# Reading a nanobody interface on a cyclase

The target, a cyclase from Actinomycetota (possibly one domain of it): MTDHASQRVLIEASPEECFQTVIDVESYPDWIDDIKEAKIVAFDDDGRAGDAIFRSAAMGRSSTYTLRYSYGSNPLRVAWRLLEGDIMRRMDGEYEFSEVEGQPGVSQVHYHLEVDLLVRLPSFVKRRVEAKIVHSAVEDLKSRIESASRSSEGSESQPPLMT

The starting nanobody: EVQLQASGGGLVQPGGSLRLSCAASGIILSLKVVSWYRQAPGKQREVVATILPGGEAYYQDSVEGRFTISRDMAKNTVYLQMNSLKPEDTAVYFCNAQTVDRDYREYWGQGTQVTVSS

In silico complex, binder last:
């Protein structure tokens, strides 16, 4: 419990639409404020991101880390683990996407994160930082998906969208 | 040589205010995690407020809304503004700075006494 944080959110889109948004890793700088660059450096056998490098703003500095991704289909799931990072020992997590019974076109998205920072924060600070990270992760995803479906620019055209 | 100097303590009546200062030399406080701790007689030292290198601040529940941690980058100084002081705030206050990289370092200042008494 205390070594990880999680949150659920309802998003007005199908699980597949949510999944396709999350696997479009190189678009993260467009909608995740703290991520400045994202680059896939290895692909898995299905043509999805295997390893990706990120540069983000954290702790008042530019921070770089590398994640290894894995995927599941029952339920739809995107998971990652930290391979290396300059301010973290661990940053492992996942999204799971499922339908909401009786609500077509709505997904329950469950986000889970385990993080271990090199700095030793007081425990109440650590918990609040982790809660904020988790809350932002689900709210930024929700905002990205729901504003795109409202017509601000309805183009989808990404090849991985149709897997 | 790294030095942290905490100052600004004193005797104040309940409801009063004090501003503590933690001035540093040998390190840049805006690049550190900076915390104010306090230790009351017969009690364990506890963290009261923390400011992260990005400027985000966090407070213990018992002081939230009354205390404000802030910094002045030109003076390399971190402050703790303490308002609506209560007798239970009486303690020695210490500042602490930590690095955020793999070469972990932790620095402590000398304490400054705060006494809230009528």

The target site combines a helical face (F124, V125, R128, V129, K132) with loop residues D34, A57 to S62, D86 and L118 to P122, and strand residue G85. Numbering is sequential along each chain, without an antibody scheme.

Every structure and binding verdict here comes from computation, not experiment. Substitutions are always in the binder. Each candidate is made from the baseline, the best design so far, and replaces it only by ranking higher.

## 1. E56->Y + Y59->A

Problem: In CDR2, E56 forms a salt bridge with target K132, and Y59's backbone hydrogen-bonds to target R128. What does replacing both do?

Solution: The candidate ranks about level. Y56 hydrogen-bonds to target D34, perhaps offsetting the lost bridge. A59 keeps the backbone bond, which needs no ring.

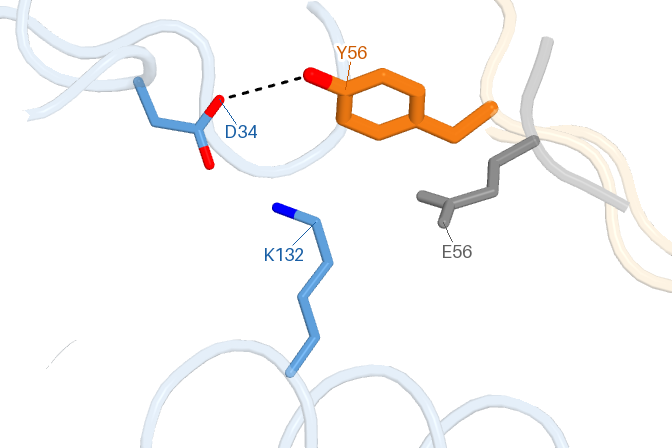
E56->Y with target D34 and K132; close-ups show old side chains gray, new ones orange and target residues blue. Here and below, any dashes link polar atoms that lie close in one sampled model; the text follows the consensus of the predictions, so the two can differ.

## 2. P53->G + T99->S + R102->Y

Problem: P53 rests on target M59. In CDR3, T99 grazes target V119, while R102 contacts target L118 and hydrogen-bonds to G85's backbone. How does this trio fare?

Solution: It ranks far lower, with no reliable placement. Losing proline's rigidity or arginine's reach could be responsible.

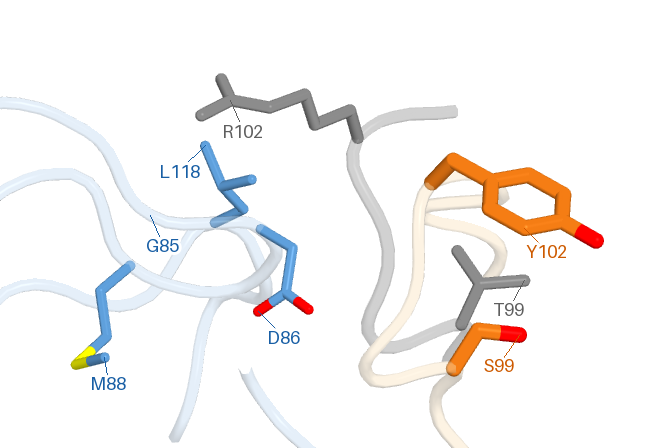
R102->Y + T99->S with target G85, D86 and L118.

## 3. T99->D + V100->W

Problem: T99 skims target V119, and V100 lies against target M59 and V119. What do an acid and a large ring bring?

Solution: A lower rank. W100 adds target R61, I87 and L121, but binder P53 leaves target M59. The extra contacts don't explain the drop; tryptophan's bulk or aspartate's charge might.

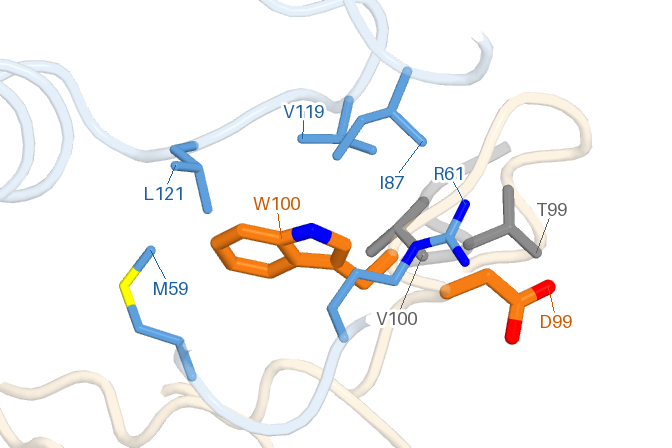
V100->W + T99->D with target M59, R61, I87, V119 and L121.

## 4. V33->F + L52->D + Y59->R

Problem: V33 in CDR1 touches target V119 and L121, L52 touches target M59, and Y59's backbone bonds to target R128. Where does this candidate land?

Solution: Far lower, without a dependable pose. Aspartate may suit the hydrophobic surroundings poorly, or phenylalanine may crowd them.

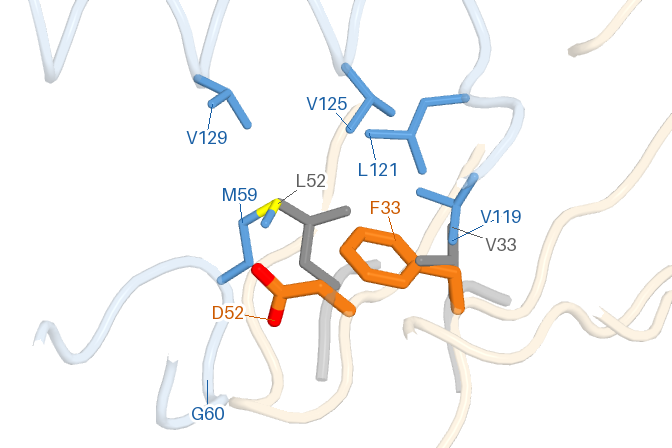
V33->F + L52->D with target M59, V119 and L121.

## 5. E56->W + Y58->V + R102->H

Problem: E56 pairs with target K132, Y58 covers target V125, R128 and V129, and R102 reaches target G85 and L118. What happens when all three change?

Solution: The candidate ranks far lower, and its docking is uncertain. One possibility is that valine cannot span the helix as a ring does.

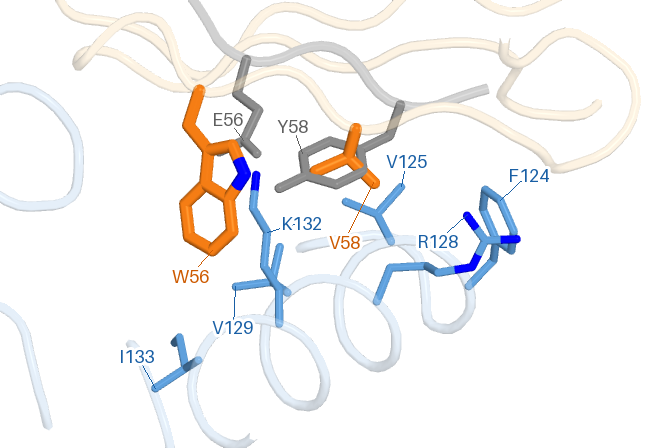
Y58->V + E56->W with target V125, R128, V129 and K132.

## 6. P53->E + Y59->F

Problem: P53 meets target M59, and Y59's backbone meets target R128. Does this pair move the ranking?

Solution: It stays about even. F59 keeps the bond, while E53 finds no steady partner. Binder R102 loses its contacts, perhaps balanced by binder Y58 gaining target F124 and binder V100 gaining target L118.

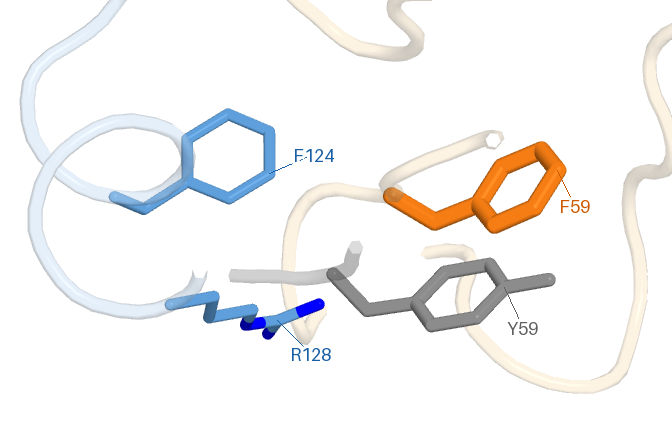
Y59->F with target F124 and R128.

## 7. L52->Y + P53->L

Problem: Both CDR2 residues lean on target M59. How do larger side chains fare?

Solution: They rank far lower, yielding no trustworthy complex. Crowding against the target loop is plausible, though either substitution could be responsible.

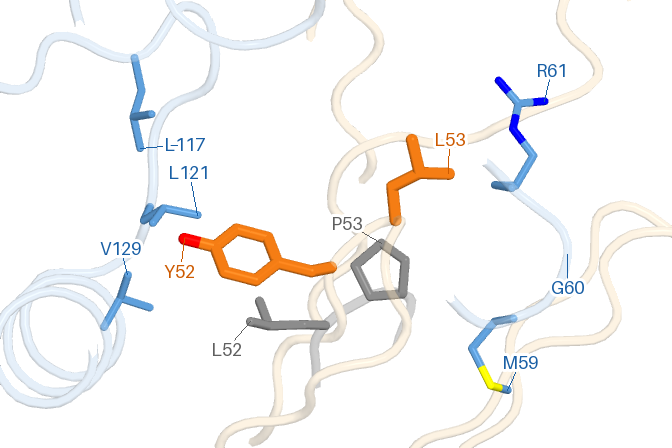
L52->Y + P53->L with target M59, G60 and R61.

## 8. S35->Y + L52->Y

Problem: S35 in CDR1 brushes target P122, and L52 contacts target M59. What do two tyrosines do?

Solution: The rank is far lower and the placement unresolved. Y52 recurs from candidate 7, suggesting limited room there, but it is never tested alone.

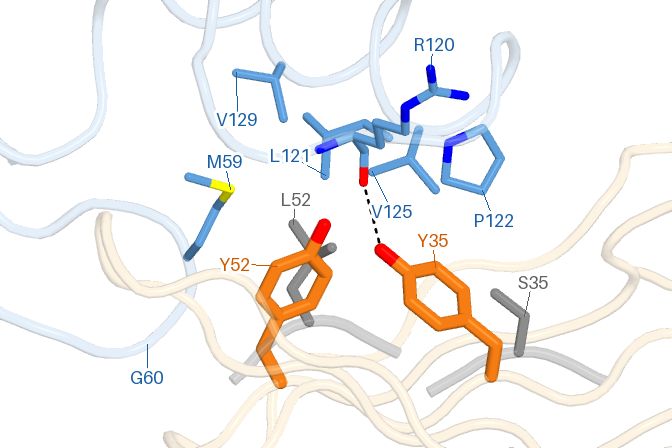
L52->Y + S35->Y with target M59, L121 and P122.

## 9. Q98->I + R102->G

Problem: Q98 touches target V119 and hydrogen-bonds to R120's backbone; R102 does likewise with target L118 and G85. What follows from swapping both?

Solution: The candidate ranks far lower, with no convincing pose. Neither new residue offers a side-chain hydrogen bond, which may leave CDR3 unanchored.

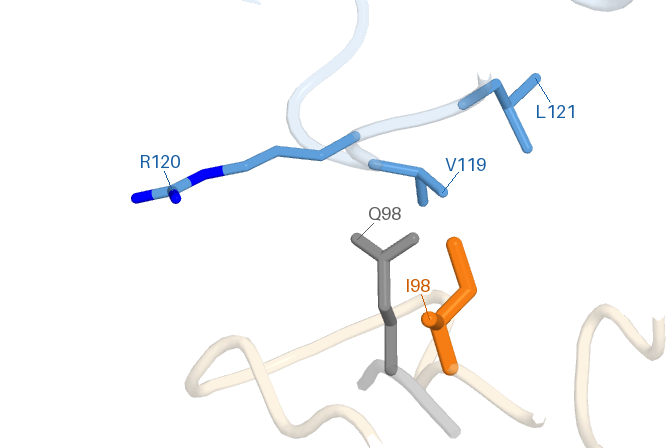
Q98->I with target V119, R120 and L121.

## 10. P53->V + G54->F + Q98->D

Problem: P53 contacts target M59, G54 skims target M59 and G60, and Q98 engages target V119 and R120. How does this set compare?

Solution: It ranks far lower, and its position is uncertain. Aspartate cannot normally donate glutamine's hydrogen bond, though the CDR2 changes may also matter.

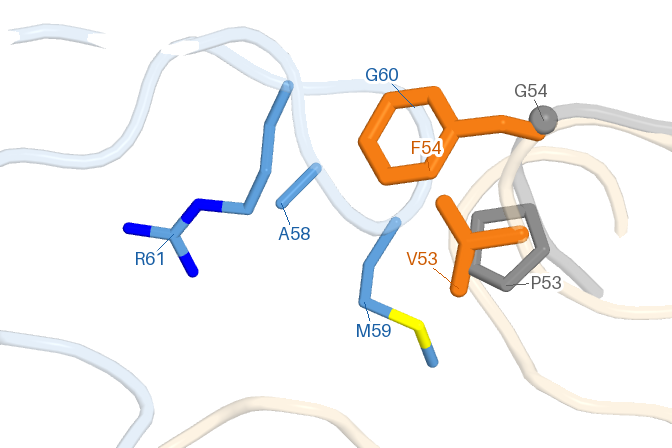
G54->F + P53->V, laid onto the baseline's pose, with target A58 to R61.

## 11. Y59->A + V100->F + Y104->F

Problem: Y59's backbone bonds to target R128, V100 touches target M59 and V119, and Y104 in CDR3 grazes target R120. What is the verdict?

Solution: The candidate ranks higher and becomes the baseline. A59 keeps its bond, and F104 settles against target R120. F100 spans target M59, R61, V119 and L121, adding a backbone hydrogen bond to R61. Fuller hydrophobic packing probably helps, although no substitution is isolated.

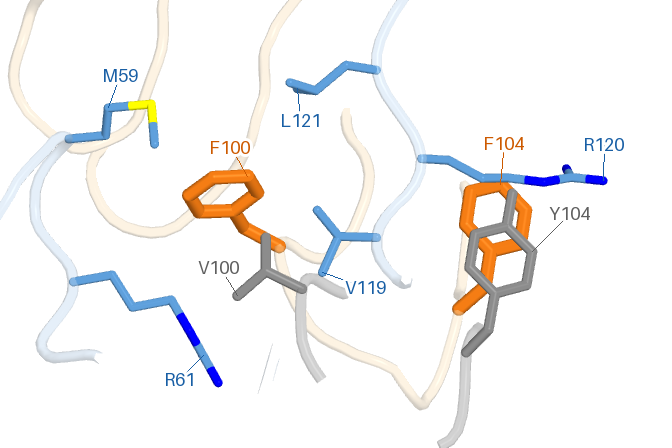
V100->F + Y104->F with target M59, R61, V119, R120 and L121.

## 12. T50->I + F100->M

Problem: T50 in CDR2 sits on target V125, and F100 stretches from target M59 to L121. How do these nonpolar replacements compare?

Solution: They rank lower. I50 retains target V125, but M100 loses target L121 and the backbone bond to R61. A flexible chain may fill this space less well than phenylalanine.

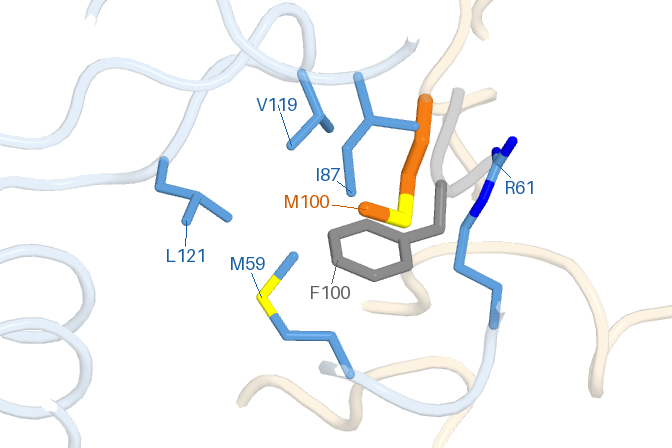
F100->M with target M59, R61, V119 and L121.

## 13. V33->A + D101->E + R102->Q

Problem: V33 contacts target L121, and D101 skims target R61 and V119. R102 touches target L118 and hydrogen-bonds to the G85 and D86 backbones. What results?

Solution: This candidate ranks lower. All three new residues make only glancing contact, so shortening positions 33 and 102 probably costs packing and hydrogen bonds.

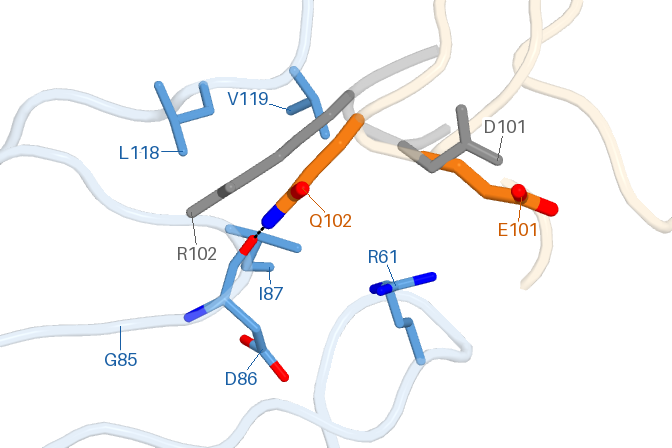
R102->Q + D101->E with target R61, G85, D86 and L118.

## 14. V33->F + P53->L + G54->M

Problem: V33 touches target L121, P53 now just brushes target M59 and G60, and G54 shares a backbone hydrogen bond with target M59. What does added bulk do?

Solution: The rank falls far lower. F33 adds target V119, L53 meets target R61, and M54 engages target G60 and R61. Binder L52 and Y58 lose target M59 and F124 respectively, but the contacts hardly explain so large a fall.

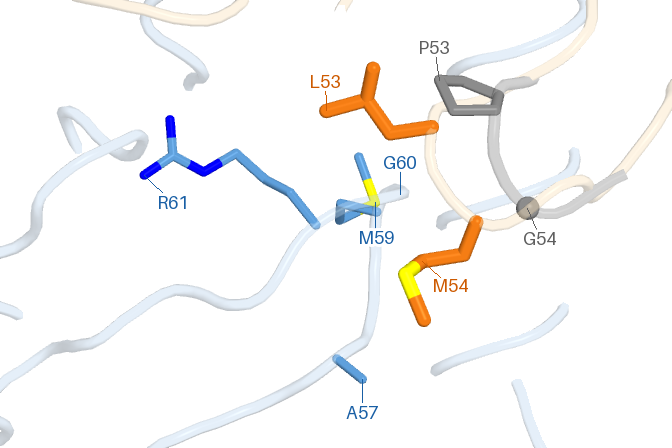
G54->M + P53->L with target M59, G60 and R61.

## 15. P53->W + G54->L

Problem: P53 lies at the edge of target M59 and G60, and G54's backbone bonds to target M59. How does this pair rank?

Solution: Higher, making it the baseline. The pose shifts: W53's backbone hydrogen-bonds to target R61, L54 lies against target S56, R61 and S62, and binder K32 gains target I87 and V119. These gains apparently outweigh the binder's lost contacts with target M59.

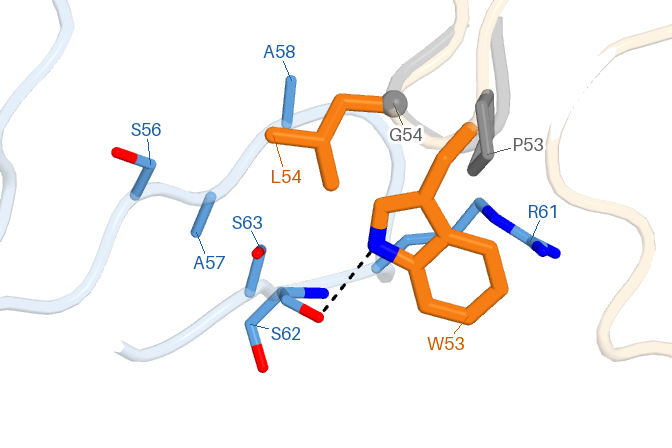
G54->L + P53->W, with the old binder laid onto the new pose, beside target S56, R61 and S62.

## 16. K32->Y + E56->Y + Y58->F

Problem: K32 in CDR1 contacts target I87 and V119. E56 pairs with target K132 but sits near the like-charged D34. Y58 covers target F124, V125, R128 and V129. What do three aromatic substitutions do?

Solution: The candidate ranks far lower. In a shifted pose, Y32 has no stable partner, Y56 merely grazes target G60, and F58 loses target V129. Losing lysine's contacts may unseat the binder.

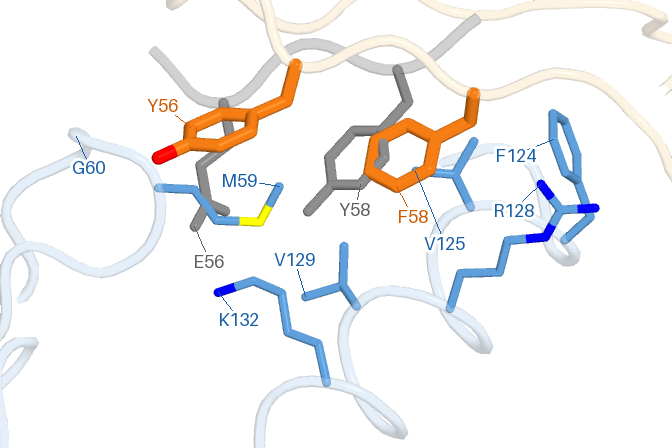
Y58->F + E56->Y with target G60, F124, V125, R128, V129 and K132.

## 17. E56->Y + Y58->F

Problem: E56 lies between target D34 and K132, and Y58 covers the target helix. What happens with K32 retained?

Solution: The ranking is essentially unchanged, implicating K32->Y in the previous fall. Y56 hydrogen-bonds to target D34 and touches A58, perhaps compensating for the salt bridge. F58 keeps all four helix contacts, and binder K32 pairs with target D86.

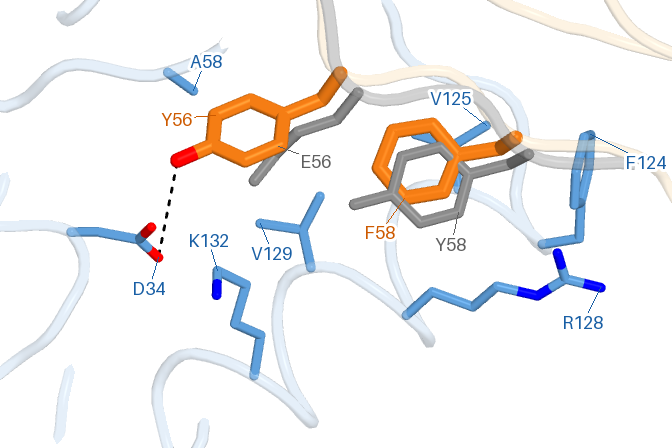
Y58->F + E56->Y with target D34, A58, F124, V125, R128, V129 and K132.

## 18. W53->P + E56->Y + Y58->F

Problem: W53's backbone bonds to target R61, E56 pairs with target K132, and Y58 spans the target helix. What does restoring proline alongside the last pair do?

Solution: The candidate ranks higher and becomes the baseline. The pose shifts, placing P53 against target R61 while F58 keeps the helix. Y56 hydrogen-bonds to target D34 and A57's backbone, and binder L54 gains a backbone bond with target G60. Only W53->P separates this from candidate 17, so proline helps here, perhaps by shaping CDR2.

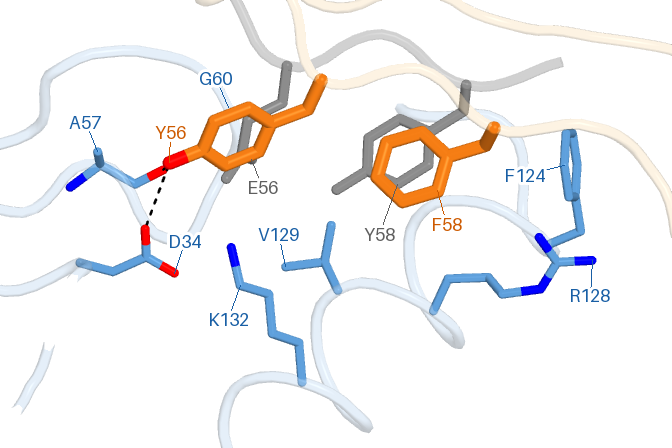
Y58->F + E56->Y with target D34, A57, G60, F124, R128, V129 and K132.

## What this target wants

Candidate 18 is the best overall, ranking far higher than the start with a confidently predicted interface. It carries G54->L + E56->Y + Y58->F + Y59->A + V100->F + Y104->F.

Final sequence: EVQLQASGGGLVQPGGSLRLSCAASGIILSLKVVSWYRQAPGKQREVVATILPLGYAFAQDSVEGRFTISRDMAKNTVYLQMNSLKPEDTAVYFCNAQTFDRDFREYWGQGTQVTVSS

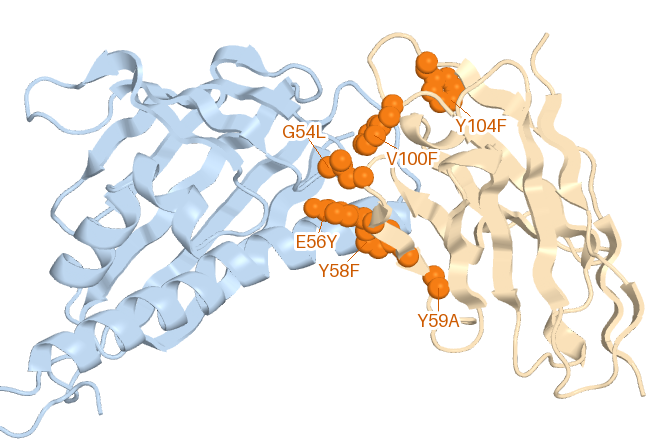
The final complex, target pale blue and binder pale orange, with side chains that differ from the start as orange spheres.

On the target helix, the predictions favor an aromatic ring at binder position 58, with acidic framework residues D61 and E64 pairing with target R128. Position 59 contributes through its backbone, so alanine suffices. Along the target's A57 to R61 loop, they favor binder L52, P53, L54 and Y56 together, combining nonpolar packing with hydrogen bonds.

In CDR3, they favor phenylalanine at 100 across target M59, R61, V119 and L121, phenylalanine at 104 against target R120, and a long hydrogen-bond donor, arginine, at 102.

The predictions argue against tyrosine at binder position 32. Candidates replacing binder V33, L52, Q98 or R102 also always rank lower, though other substitutions accompany each. Avoid adding bulk simply to gain contacts, since a larger footprint can still rank lower.